The starting design is a nanobody modelled against a cyclic nucleotide-binding domain-containing protein from Nitrosospira, where it sits across several strands and their adjoining loops. All structures and changes in binding here are computed predictions, not laboratory measurements.

Target: MSYLHTPKQNLFLAALPEKDYERLQACLELVSLPQGWAVYENGGELDLVYFPTTGIISLLKIIDNEEPVKIAVIGNEGVFGISMLMGRKIAPTRAVVQRAGFGYRLKATNLRREFELGSPLRYLLQQYTQSLMVGIAKATIPALRPALRSGIPFAGSPAPLA

Starting nanobody, numbered sequentially: EVQLLESGGGEVQPGGSLRLSCAASGFAVSDEDISWYRQAPGKQREWVSVIYTDGSTSYAESVKGRFTISRDNAKNTLYLQMSSLRAEDTAVYYCAKPGIEDGEVVTYWGQGTLVTVKP

The two are predicted to dock like this:
């Protein structure tokens, strides 16, 4: 018998007030995250949001004619796919499962409904998105500085992502 | 006990087709998210396709439009229909399911079946 698998193994979902968590729990589906699966391809549509528990998703910045650069890592502390709810533009990014494991998925329409209700979930996702954007900026800026001076591309992720 | 037994590999000419099978025991294929992986000689194992319990599927970009994953719940068997085969598809193909043992994520692998696309 395996241990009980619950959405609260994702720390973002565990931080929700209980009434909001219970409402979301009915809409969450446990799925495997196979290593190497491209959860999002550049230019694609997102109709699902992912809350990893044991799987890890990497965000990769697509650079023309070069290897993609890892700009963020999303584990059980975060969520992937909320950019559509934040009015996102087509970003030259790709999301790939870096470590096989599990997570919970949620239809974007269910999440949008939570946003329209003004639930605490909206506030938490806005704070998370801001933190994620700051982290991406920190990872991207150092990589560009050497390249602008010497043309050497960024080779890795920031220490907090490792 | 979880077991995954692949079959259906062999030699095929470029542009040809093969159907791989993965016979499962110790679990129901309808209850699990099951994947195909492949490993070419001297390369790391790479993900090919997944079928989820709700029947939805996903594919690696390199095989989209050429490979189709499916399952037969009555036979407890997973399939990978491969068409328009190319030399770069030559690999040992594995089916795999995730699991948890002692609180840790594990992957259950089959023994593999060799697919050779002759030049």
């Amino acid at each position: 018998m395996s241990y009980l698998h619950t959405p609260k193994q994702n720390l973002f979902l565990a931080a929700l007030p209980e009434k909001d968590y219970e409402r979301l729990q009915a809409c969450l589906e446990l799925v495997s995250l196979p290593q190497g699966w491209a959860v999002y391809e550049n230019g694609g549509e997102l109709d699902l949001v992912y809350f990893p528990t044991t799987g890890i998703i990497s965000l990769l910045k697509i650079i023309d004619n070069e290897e993609p650069v890892k700009i963020a890592v999303i584990g059980n502390e975060g969520v992937f796919g909320i950019s559509m709810l934040m009015g996102r533009k087509i970003a030259p990014t790709r999301a790939v499962v870096q470590r096989a494991g599990f997570g919970y998925r949620l239809k974007a329409t269910n999440l949008r409904r939570e946003f329209e209700l003004g639930s605490p979930l909206r506030y938490l996702l806005q704070q998370y998105t801001q933190s994620l954007m700051v982290g991406i900026a920190k990872a991207t800026i150092p990589a560009l500085r050497p390249a602008l001076r010497s043309g050497i591309p960024f080779a890795g992720s920031p220490a907090p992502l490792a | 006990e979880v077991q995954l037994l692949e079959s259906g590999g062999g030699e095929v000419q470029p542009g040809g087709s093969l159907r791989l099978s993965c016979a499962a025991s110790g679990f129901a294929v309808s209850d699990e998210d099951i994947s195909w992986y492949r490993q070419a000689p001297g390369k790391q194992r790479e993900w090919v396709s997944v079928i989820y319990t709700d029947g939805s599927t996903s594919y690696a970009e390199s095989v989209k439009g050429r490979f189709t994953i499916s399952r037969d719940n009555a036979k407890n068997t997973l399939y990978l229909q491969m068409s328009s085969l190319r030399a770069e598809d030559t690999a040992v193909y594995y089916c795999a399911k995730p699991g948890i043992e002692d609180g840790e994520v594990v992957t259950y692998w089959g023994q593999g079946t060799l697919v050779t696309v002759k030049p």

The binder's Asp33 and Tyr52 hydrogen-bond to the target strand at Ser32, while its Tyr37, Trp47, Val50 and Ser58 meet the target loop from Pro34 to Trp37. CDR3 lies against target Gly101 and Phe102. Each step mutates the reference, meaning the best binder so far, and is compared with it.

## Step 1: Position 33

Problem: What does Asp33→Lys do in CDR1?

Solution: It underperforms in silico and is set aside. Aspartate hydrogen-bonds to both the backbone and side chain of target Ser32. The variant cannot be placed reliably, but lysine is longer and its charged tip accepts no hydrogen bonds, which may explain the loss.

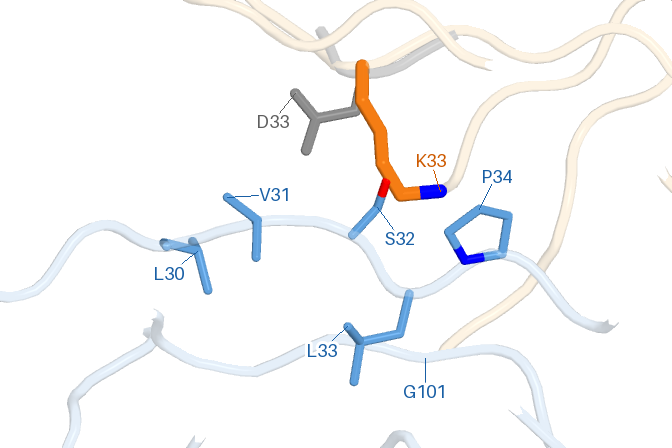
Asp33→Lys overlaid on the reference pose near target Ser32, with the old side chain gray, the new one orange and target residues blue. Dashes in these pictures mark polar contacts in a single prediction; a bond that most other predictions lack is treated as absent in the text.

## Step 2: Position 54

Problem: How does Asp54→Ser fare in CDR2?

Solution: It outperforms the start by a wide margin in silico and becomes the reference. Aspartate forms a salt bridge with target Arg105 but lies close to the negative target Glu29. Neutral serine hydrogen-bonds to that glutamate instead. Replacing repulsion with a hydrogen bond appears to be worth more than the salt bridge.

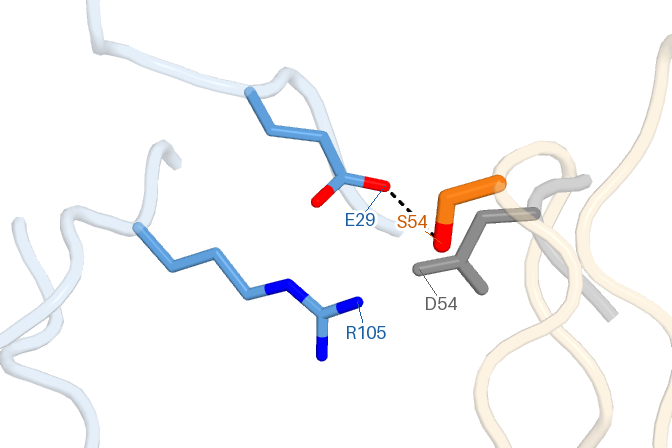
Asp54→Ser beside target Glu29 and Arg105.

## Step 3: Position 34

Problem: What follows from Ile34→Leu in CDR1?

Solution: Leucine outperforms isoleucine in silico and is carried forward. Neither keeps a steady hold on the target, and binder Asp33 loses its hydrogen bond to the side chain of target Ser32. The contacts do not explain this gain.

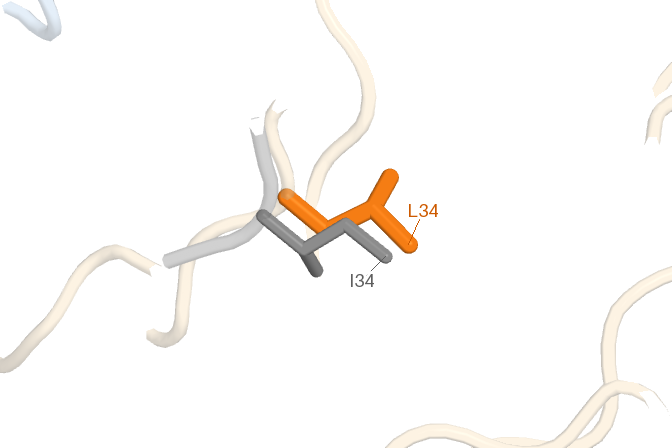
Ile34→Leu, with no target residue close enough to draw.

## Step 4: Position 33

Problem: How does Asp33→Phe compare with the reference?

Solution: It underperforms heavily in silico, so aspartate stays. In the reference, aspartate rests against target Ser32 and hydrogen-bonds to its backbone. A phenyl ring cannot make that bond and may crowd the strand, though the variant's position is uncertain.

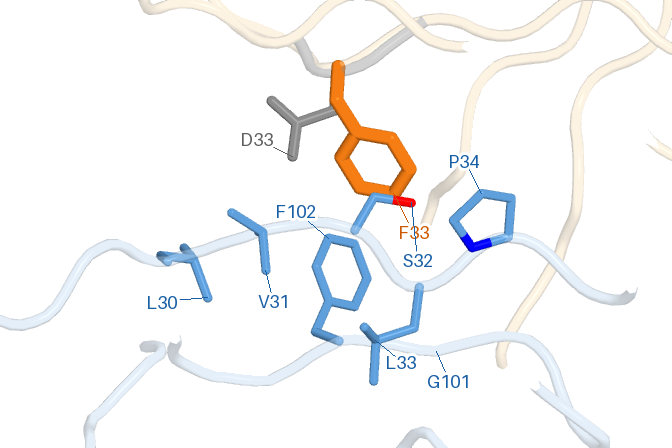
Asp33→Phe overlaid on the reference pose near target Val31, Ser32 and Phe102.

## Step 5: Positions 35, 52 and 98

Problem: What happens with Ser35→Phe + Tyr52→Asp + Pro98→Glu, one mutation in each CDR?

Solution: The trio greatly underperforms in silico and is dropped. In the reference, Ser35 grazes target Pro34, Tyr52 lies against target Val31, Trp37 and Arg105, and Pro98 meets target Ser32 and Phe102. No dependable pose emerges for the variant. Burying two acids at packing positions is plausibly costly, but no single mutation can be blamed.

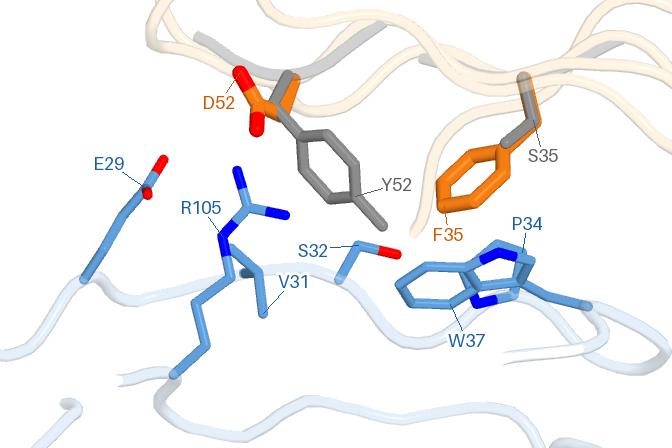
Ser35→Phe + Tyr52→Asp overlaid on the reference pose near target Val31, Pro34 and Trp37.

## Step 6: Positions 30, 33 and 52

Problem: Where does Ser30→Arg + Asp33→Pro + Tyr52→Phe, spanning CDR1 and CDR2, leave the design?

Solution: In silico it underperforms severely, and the reference stands. Binder Ser30 has no lasting target contact, whereas Asp33 and Tyr52 both hydrogen-bond to the backbone of target Ser32. Proline and phenylalanine lack the polar groups for this. With three mutations and an unresolved pose, however, the cause remains open.

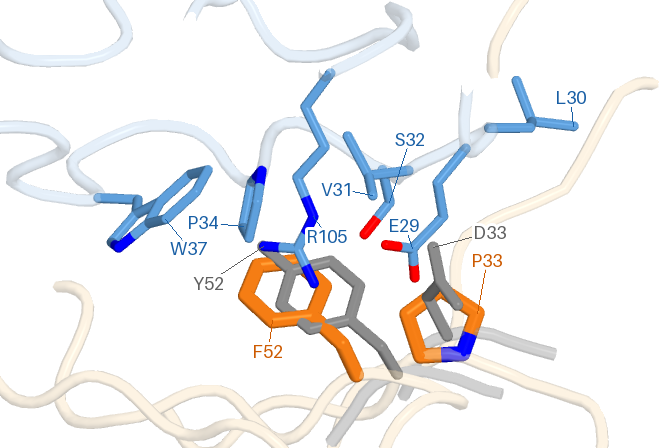
Asp33→Pro + Tyr52→Phe near target Val31, Ser32 and Trp37.

## Step 7: Position 98

Problem: What does Pro98→Val do in CDR3?

Solution: This variant outperforms the reference in silico and replaces it. Valine keeps proline's contacts with target Ser32 and Phe102 and adds target Pro34 and Gly101, suggesting that its branched, nonpolar side chain fills this patch better. Elsewhere, binder Asp33 regains its bond to the target Ser32 side chain, while binder Tyr37 and Val50 settle against target Gln35 and Trp37, respectively.

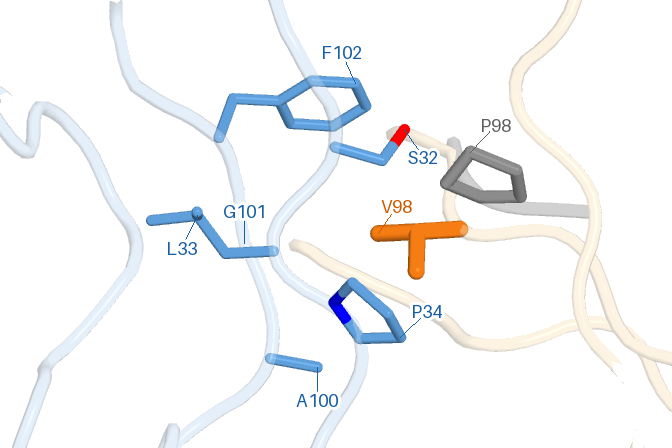
Pro98→Val among target Ser32, Pro34, Gly101 and Phe102.

## Step 8: Positions 52, 57 and 99

Problem: How does Tyr52→Phe + Thr57→Lys + Gly99→Ser fare across CDR2 and CDR3?

Solution: The combination outperforms in silico, and all three mutations enter the reference. Phenylalanine gives up the hydrogen bond to the target Ser32 backbone but still lies against target Val31, Trp37 and Arg105, so the hydroxyl seems dispensable. Before and after, binder position 57 has no steady partner and position 99 only brushes target Phe102. Binder Val105 loses touch with target Thr54. None of this clearly accounts for the gain.

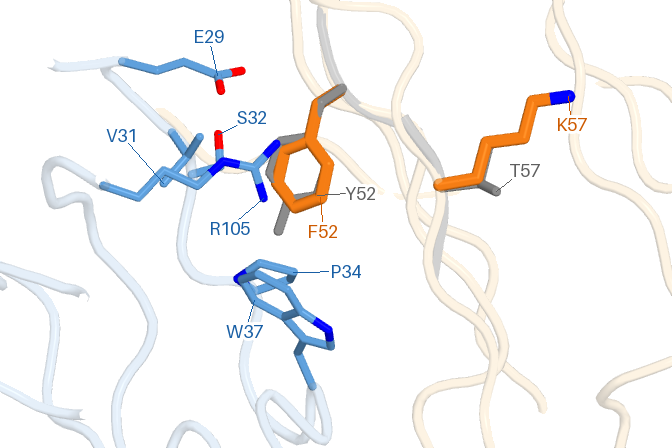
Tyr52→Phe + Thr57→Lys with target Val31, Ser32, Trp37 and Arg105.

## Step 9: Position 99

Problem: What happens when Ser99→Gly restores the CDR3 glycine?

Solution: The variant is about level in silico, so serine stays. Either residue only skims target Phe102. Binder Val105 recovers its contact with target Thr54, while binder Val98 loses one with target Ala100. The preceding gain therefore probably comes from Phe52, Lys57 or both.

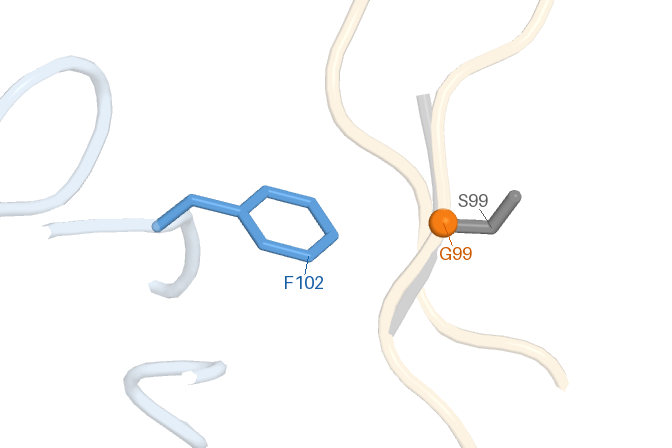
Ser99→Gly beside target Phe102.

## Step 10: Position 106

Problem: What is the effect of Val106→Lys in CDR3?

Solution: It roughly ties with the reference in silico and is not kept. Neither side chain engages the target steadily, which may be why a charge is tolerated. Binder Ile100 picks up a contact with target Thr54, without evident benefit.

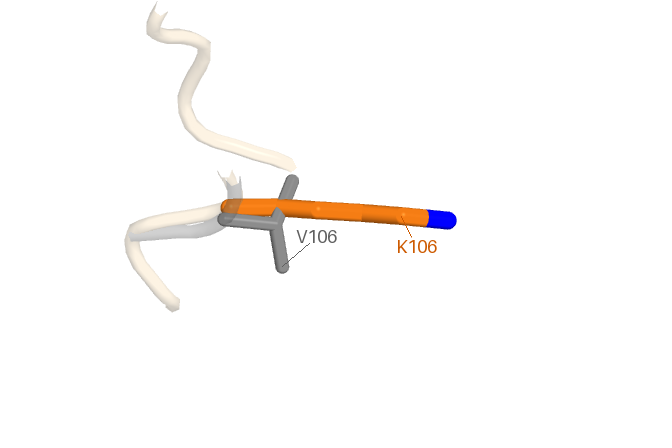
Val106→Lys, with no target residue near enough to show.

## Step 11: Position 33

Problem: How does the design respond to Asp33→Trp?

Solution: Tryptophan underperforms by a large margin in silico and is discarded. Aspartate holds target Ser32 through backbone and side-chain hydrogen bonds. The variant has no trustworthy pose, but a bulky indole seems unlikely to reproduce that close polar fit.

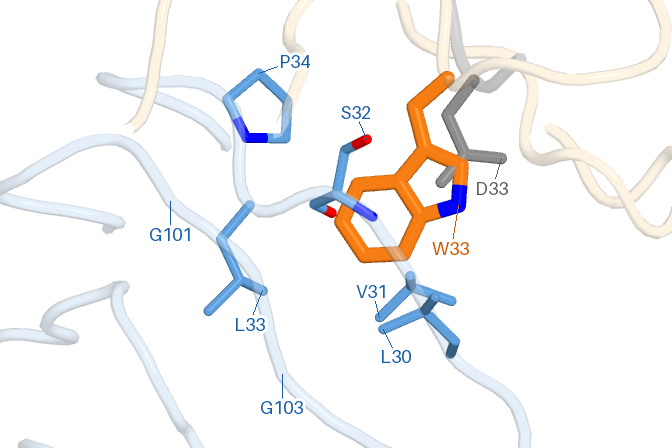
Asp33→Trp overlaid on the reference pose near target Val31, Ser32 and Leu33.

## Step 12: Position 33

Problem: What does Asp33→His do at the same site?

Solution: It underperforms sharply in silico, leaving the reference unchanged. Histidine touches target Val31 and Ser32, but trades aspartate's hydrogen bonds to target Ser32 for one to the target Leu30 backbone. Apparently not just any hydrogen bond will do: partner and geometry count.

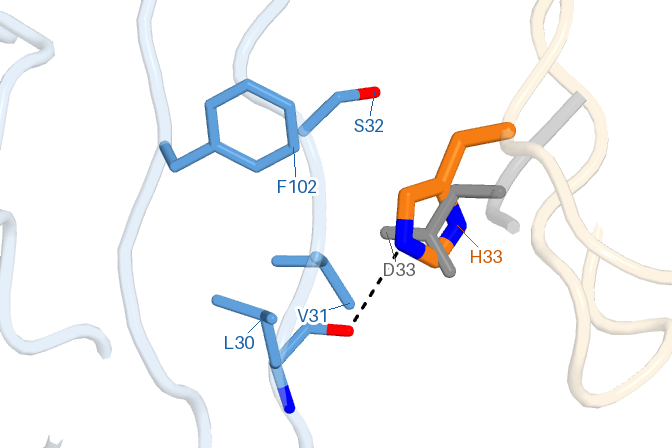
Asp33→His beside target Leu30, Val31 and Ser32.

## Step 13: Position 50

Problem: What comes of Val50→Tyr in CDR2?

Solution: In silico, tyrosine greatly underperforms valine, which is retained. Valine nestles against target Pro34 and Trp37. The much larger ring may not fit beside them, although the variant is placed too uncertainly to confirm a clash.

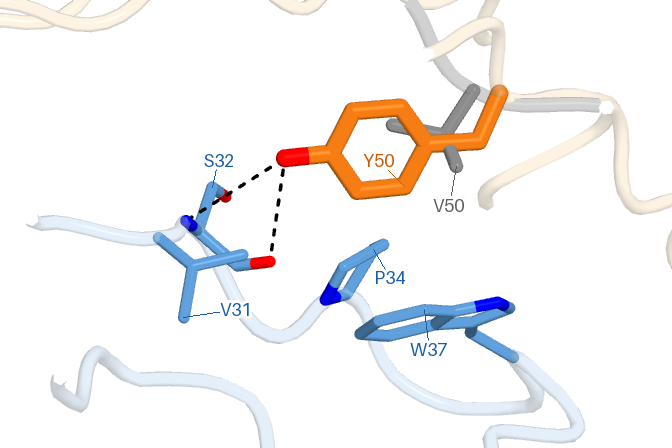
Val50→Tyr near target Pro34 and Trp37.

## Step 14: Position 99

Problem: How does Ser99→Thr fare in CDR3?

Solution: The two perform about equally in silico, and serine remains. Both make only glancing contact with target Phe102, so the added methyl group probably has little to act on. Binder Val98 loses contact with target Ser32 at no clear cost.

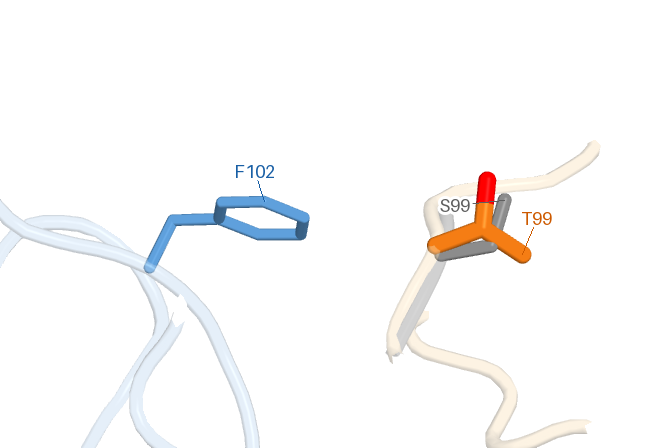
Ser99→Thr beside target Phe102.

## Step 15: Positions 52, 58 and 99

Problem: What does Phe52→Leu + Ser58→Asp + Ser99→Lys do across CDR2 and CDR3?

Solution: The set underperforms heavily in silico and is not adopted. In the reference, Phe52 and Ser58 both press against target Trp37, the serine also hydrogen-bonding to it, while Ser99 hardly reaches target Phe102. Disruption around that tryptophan is a reasonable guess, but the new pose is unreliable and the mutations are not separated.

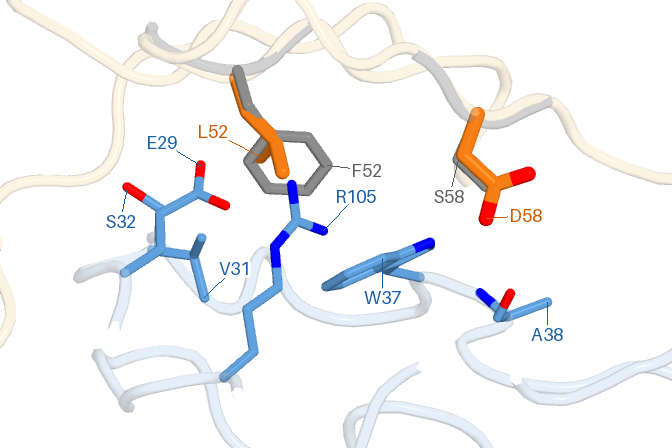
Phe52→Leu + Ser58→Asp overlaid on the reference pose near target Val31, Trp37 and Arg105.

## What the target wants

The best design is that of step 8, which far outperforms the start in silico and has a confidently predicted interface. It carries Ile34→Leu + Tyr52→Phe + Asp54→Ser + Thr57→Lys + Pro98→Val + Gly99→Ser.

Its sequence: EVQLLESGGGEVQPGGSLRLSCAASGFAVSDEDLSWYRQAPGKQREWVSVIFTSGSKSYAESVKGRFTISRDNAKNTLYLQMSSLRAEDTAVYYCAKVSIEDGEVVTYWGQGTLVTVKP

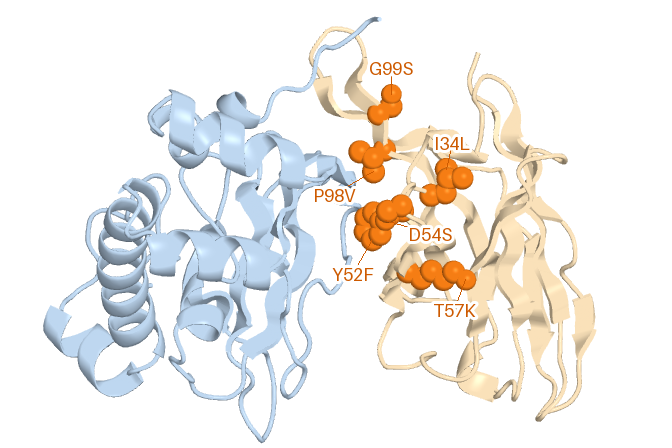
The whole final complex, with the target pale blue, the binder pale orange and side chains that differ from the start as orange spheres.

The predictions favor short polar side chains at two binder sites: aspartate at 33, bonded to target Ser32, and neutral serine at 54, facing target Glu29. For packing, they favor compact valines at 50 and 98, against target Trp37 and Phe102, respectively, with both touching target Pro34. An aromatic ring at binder position 52 and serine at 58 also appear to suit target Trp37, though that evidence comes from combined mutations. Leucine is preferred at binder position 34 for reasons the contacts do not reveal, while 99 and 106 tolerate the single mutations tried.

On the binder, the predictions argue against lysine or aromatic rings at 33, tyrosine at 50, aspartate at 54 and, less certainly, acids at 52, 58 and 98.